Researcher: The target is a GrpB family protein from Chitinimonas: MSLGLVEGTVVLVEHNADWSEAYDQAAHAIATALPGVVLAHIGSTAVTGLCAKPVLDLMLGLTALSEHAACIAPLAALGYQHHGEFGIAGRHYFTRQQAGLRTHHLHMVVVDSPFWREHLAFRDCLRNNPTLRADYAALKQMLARQYPTDSKAYAGAKTDFVRAALHGLAVVPSTGAKATAAGAGSC

The starting design is a 63-residue minibinder: MKLTKKEYEKVAKRLYKYLKKKGFSDEIANGMVEYFLDNGIISLDDDPEEVFEDYKAEATDPN

Co-folded model of the target and the binder:
Amino acid sequence: MSLGLVEGTVVLVEHNADWSEAYDQAAHAIATALPGVVLAHIGSTAVTGLCAKPVLDLMLGLTALSEHAACIAPLAALGYQHHGEFGIAGRHYFTRQQAGLRTHHLHMVVVDSPFWREHLAFRDCLRNNPTLRADYAALKQMLARQYPTDSKAYAGAKTDFVRAALHGLAVVPSTGAKATAAGAGSC
Amino acid sequence: MKLTKKEYEKVAKRLYKYLKKKGFSDEIANGMVEYFLDNGIISLDDDPEEVFEDYKAEATDPN
């Protein structure tokens, strides 16, 4: 299995081409158990060529947050442990383990909520901008070396990078004109 | 790393107390205690606040 993170560690591995297939398999199982939900691959494992912790981040979209309760038992049957709105109001968090290692995170939100939009936008920025992707990889590698067991420090030090990338996307619309990018950031 | 039954119960009580202080329901807190202990996220010598806040920070960063 190309997935698995030892709890309490920040370990980055090179992108594994199998992660896309692992996402497809997990998403298919969820869609079978919960017909009608919308699923997306988010986070660094969704970006070809980007180093990442070897844990998939899945995003599950609901029509309304009140629908989350009906999802708990079907997701538990697939191995996902529910943690509630763990640190983010409106986002229910689930984890899945295999052979004592964490392999999957599931983020359950309302479709088109701020969480939904921002995480797809950041993923797409990294997919479409090789320079941004390389800069993010370098930042993560530096932080993982500096904070190999301190997830709070690791995550906190990335906040400004993520915000700046999302701001650049909001400021530079997808007009395709590179001349406008000469005086403004691009994503 | 495996804990004795006494050690497990000691850690479970400390973590549960912290989670209740943070406002988690009994159901979520009990599930979290079992999850953290069974997966080696927390151990006998750990500070429950430090471990929980570190785990939460990761949970809020899917990027």

What does the site look like?

Modeller: Target F86 sits in a loop, surrounded by binder F24, M32 and several residues of helix 3. Binder helix 2 lies against the target strands carrying Q81, H83, T95 and Q97, while the binder's tail reaches toward target H119, F122 and K158. All structures and outcomes here are computed, not measured, and real binding may differ.

Researcher: Call the best design so far the template. Does Y35A leave binding intact?

Modeller: No, it is predicted to impair binding. Binder Y35, in helix 2, rests against target Q81, H83 and Q97 and hydrogen-bonds to T95 and Q97. Alanine only grazes Q81, and binder I28 loses target H83. Both ring and hydroxyl may contribute.

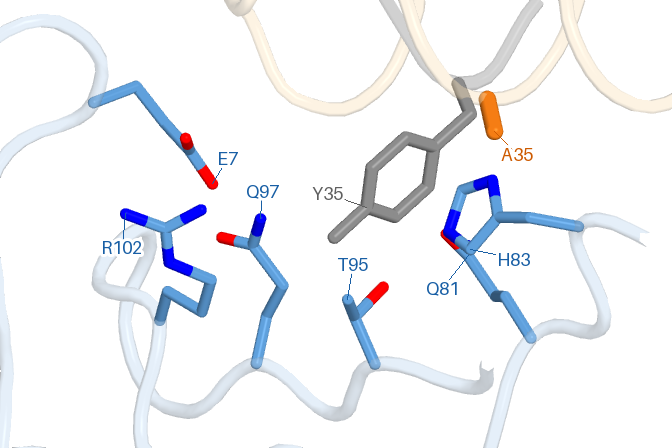
Y35A near target Q81, H83, T95 and Q97, with the old side chain gray, the new one orange and target residues blue. The close-ups each come from a single predicted structure, whose polar contacts are dashed; a bond that most other predictions lack is treated as absent in the text.

Researcher: What does I41V do to the strength of the complex?

Modeller: Nothing notable, in the prediction. This binder loop residue touches target E7 with either side chain, so the extra carbon seems dispensable. Binder Y35 gains a hydrogen bond to E7, but the template stays unchanged.

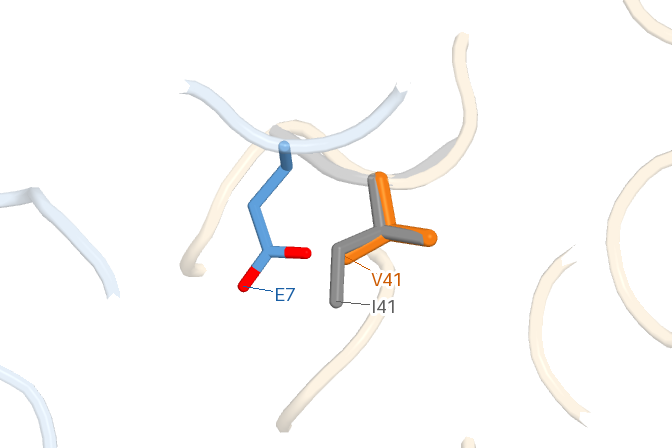
I41V beside target E7.

Researcher: Does N63R sacrifice binding strength?

Modeller: Yes, a large loss is expected. The binder's terminal N63 lies against target F122, with its backbone hydrogen-bonded to Y136 and K158. Arginine may be too long for that space, but the mutant cannot be placed reliably, so its contacts are unknown.

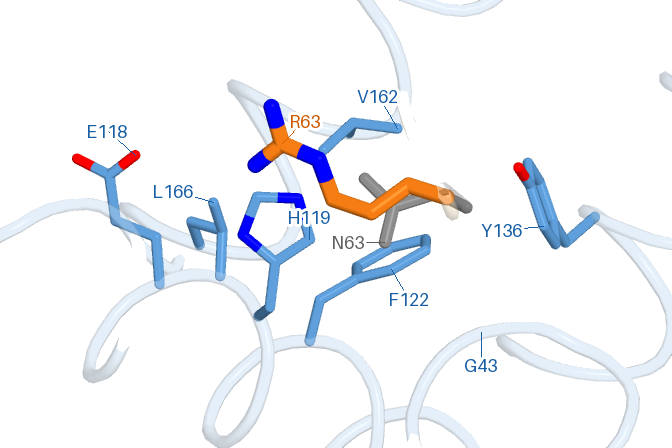
N63R among target H119, F122 and Y136.

Researcher: Does the A57S mutant still hold onto the target as well as the template?

Modeller: No, its predicted hold is far weaker. Binder A57, in helix 3, touches target K152. Serine is more polar and less favorable in a helix, which might matter, though there is no trustworthy bound arrangement to explain so large a drop.

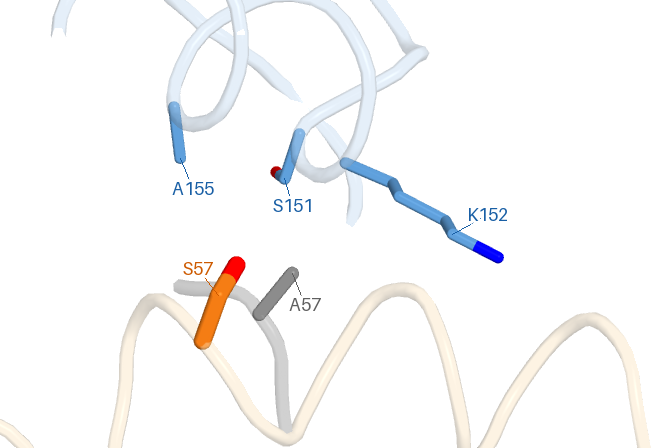
A57S laid onto the template's pose, near target S151, K152 and A155.

Researcher: What is the expected affinity change for A59L?

Modeller: A large predicted decrease. Binder A59, in helix 3, nestles against target F86 and Y93, and its backbone hydrogen-bonds to R91. With leucine the binder's placement becomes uncertain, suggesting there is room only for a small side chain.

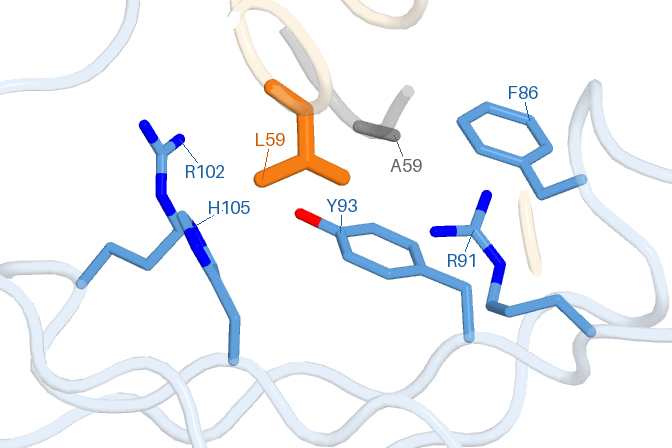
A59L laid onto the template's pose, near target F86, R91 and Y93.

Researcher: Does E58Q strengthen binding to the target?

Modeller: No, modelled binding gets weaker. Binder E58, in helix 3, forms salt bridges with target K53 and R102. Glutamine hydrogen-bonds to target R102 and S151 instead, and binder P62 loses target I42 and F115. A neutral amide seems a poor substitute for the negative charge.

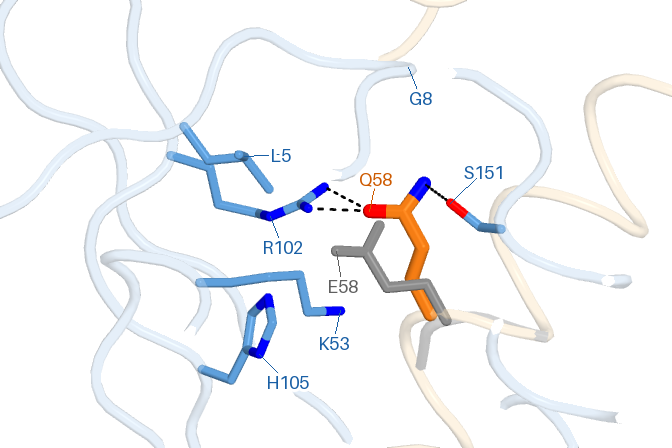
E58Q with target K53, R102 and S151.

Researcher: Does P62I leave binding intact?

Modeller: No, the prediction is that it impairs binding. P62, in the binder's tail, fits against target I42, D57, H107, F115 and H119. Isoleucine touches the same residues, so those contacts don't explain the loss. Binder Y35 gains a hydrogen bond to target E7, while binder E58 comes near that same acid. Proline's rigidity may help shape the tail.

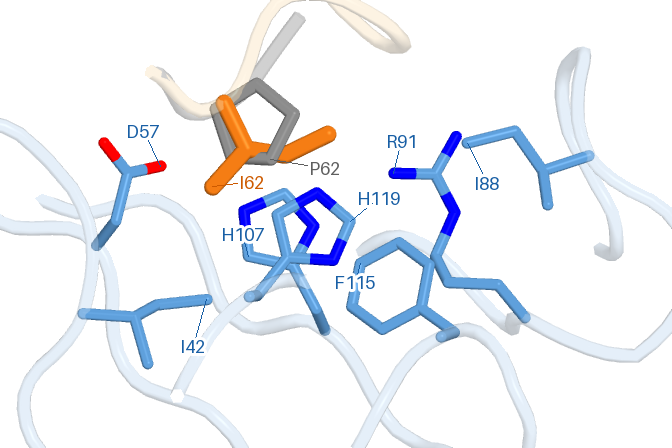
P62I among target I42, D57, H107, F115 and H119.

Researcher: What does E58N do to the strength of the complex?

Modeller: It greatly weakens the modelled complex. Asparagine hydrogen-bonds to target R102, S151 and the backbone of T9, and its own backbone bonds to K53, but the salt bridges vanish. Contacts shift elsewhere too, with some hydrogen bonds gained and the one from binder Y35 to target T95 lost. Alongside glutamine, this suggests that both charge and reach matter.

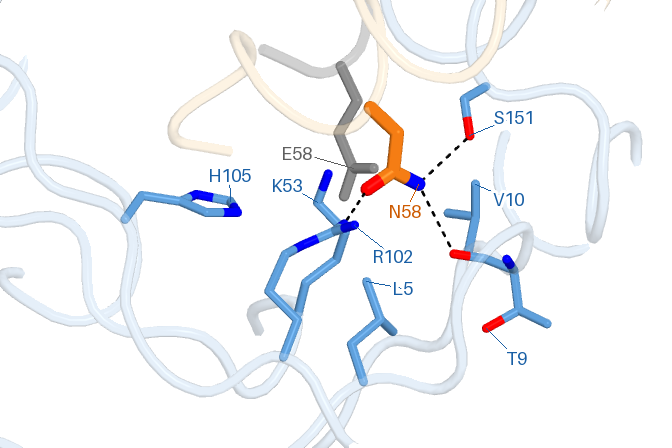
E58N with target T9, K53, R102 and S151.

Researcher: Does P62K sacrifice binding strength?

Modeller: Yes, predicted strength falls. Lysine forms a salt bridge with target E118 and touches H119, F122 and V162, but leaves proline's other partners behind. Binder N63 also loses target F122. The new charge pair apparently cannot make up for proline's fit.

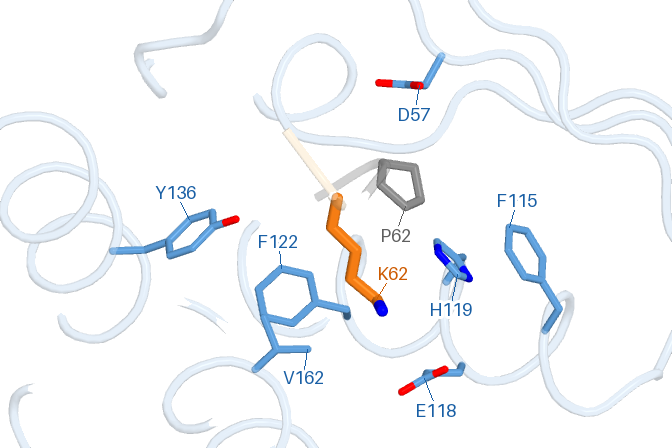
P62K near target E118, H119, F122 and V162.

Researcher: Does the T60M mutant hold on as well as the template?

Modeller: Yes, about as well, by prediction. At the end of binder helix 3, either residue lies against target G87 and I88. The longer side chain finds no new partner, and the template keeps threonine.

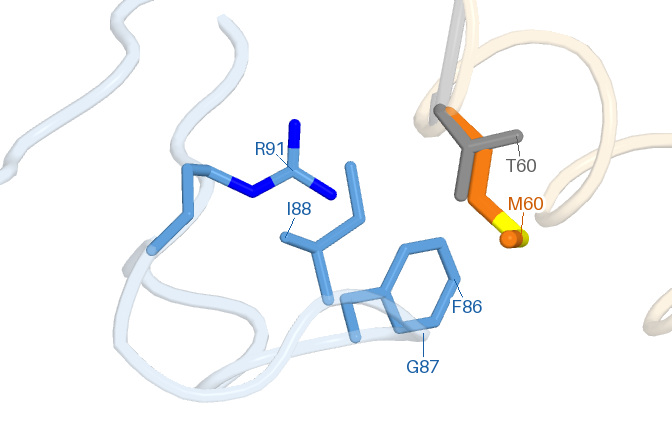
T60M beside target G87 and I88.

Researcher: What affinity change is expected for A59K?

Modeller: A steep computed decrease. No dependable pose emerges to compare with alanine's fit against target F86 and Y93. Since nonpolar leucine and charged lysine both fare badly, bulk is the likeliest shared cause.

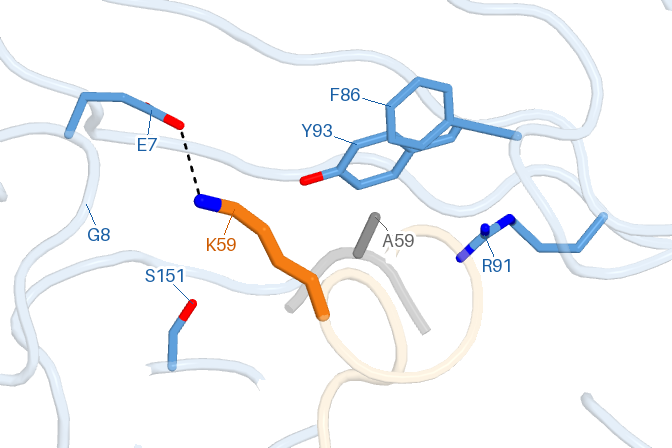
A59K near target F86, R91 and Y93.

Researcher: Does P62E strengthen binding?

Modeller: No, binding is expected to get much weaker. Glutamate gives up proline's packing and merely brushes target G43 and D57, although binder D61 gains a salt bridge with target K53. Placing an acid near target D57 may add to the cost of losing the ring.

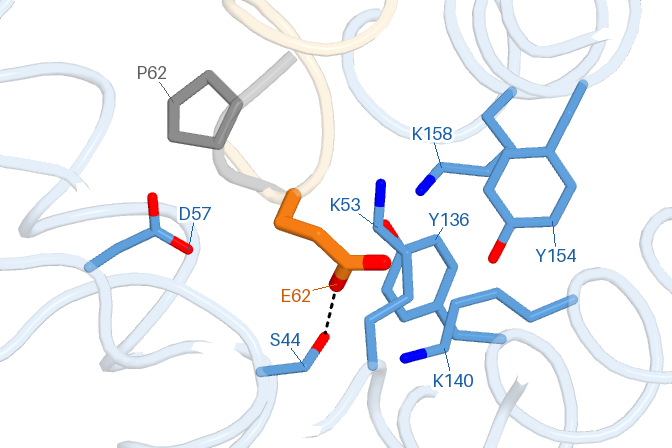
P62E near target S44, K53 and D57.

Researcher: Does F52Y leave binding intact?

Modeller: Yes, and it improves predicted binding. In binder helix 3, either ring rests on target F86, and elsewhere binder N39 gains a hydrogen bond to target Q97. The added hydroxyl has no evident partner, so the contacts don't fully explain the gain. This mutant becomes the template.

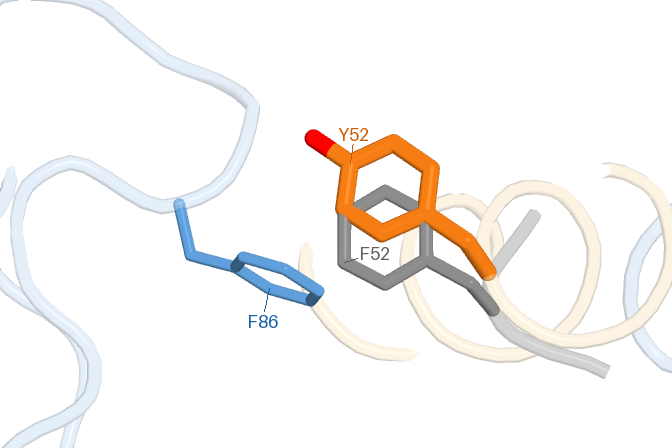
F52Y beside target F86.

Researcher: What does adding Y55E do to the strength of the complex?

Modeller: It strengthens it, according to the prediction. Binder Y55, in helix 3, touches target F86 and Y93 in the template. Glutamate keeps the F86 contact and forms a salt bridge with target R102, despite lying near the acidic target E7. Binder E58 gives up its own bridge to R102 and settles against target H105, while binder Y35 gains a hydrogen bond to R102. This reorganized network plausibly accounts for the gain. The template now carries F52Y/Y55E.

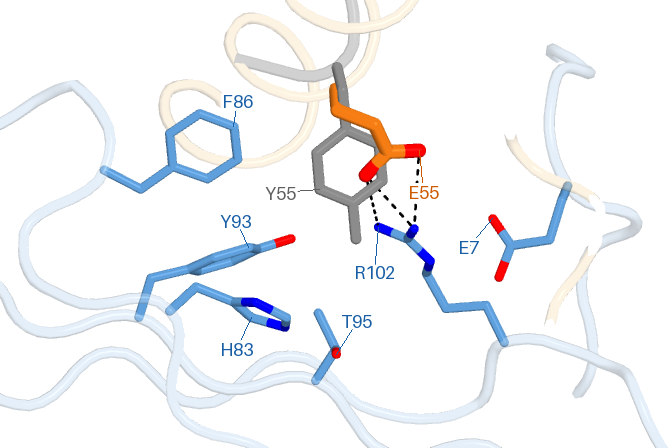
Y55E with target E7, F86, Y93 and R102.

Researcher: Does K56Y sacrifice binding strength?

Modeller: Yes, computed strength drops sharply. Binder K56, in helix 3, lies along target F86 and G87, whereas tyrosine keeps only G87. Binder P62 also loses target I42 and D57 while gaining F115. A flexible chain may suit this target loop better than a stiff ring. The template keeps lysine.

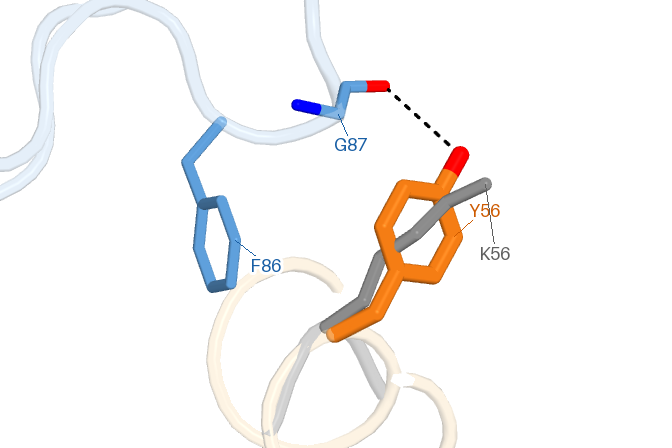
K56Y beside target F86 and G87.

Researcher: Which design comes out best overall?

Modeller: The one with the replacements F52Y/Y55E, which has a confidently modelled interface and is predicted to bind far better than the start: MKLTKKEYEKVAKRLYKYLKKKGFSDEIANGMVEYFLDNGIISLDDDPEEVYEDEKAEATDPN

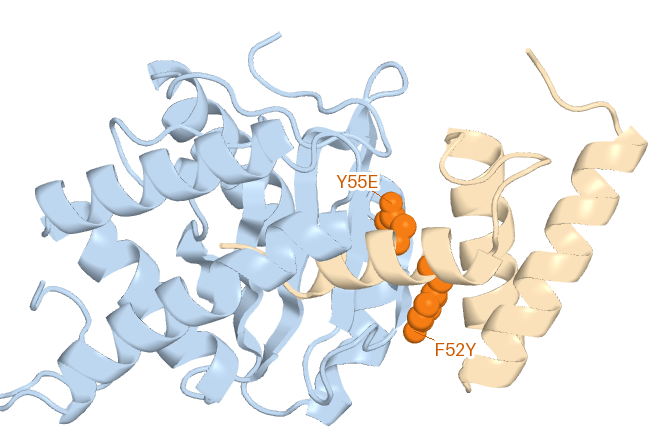
The whole final complex, with the target pale blue, the binder pale orange and the F52Y/Y55E side chains as orange spheres.

Researcher: What does this target want from a binder?

Modeller: The predictions favor surrounding target F86 with binder F24, M32 and helix 3, with tyrosine at 52 and lysine at 56. They favor glutamates at binder 55 and 58, paired with target R102 and K53, and binder Y35 against the target strands. Alanine suits binder 57 and 59, while P62 and N63 appear to seat the tail.

Valine at binder 41 and methionine at 60 are tolerated without clear gain. The predictions argue against trimming binder Y35 to alanine, neutralizing E58, adding bulk at 59, or putting tyrosine at 56, serine at 57 or arginine at 63. They also disfavor replacing P62, especially with an acid.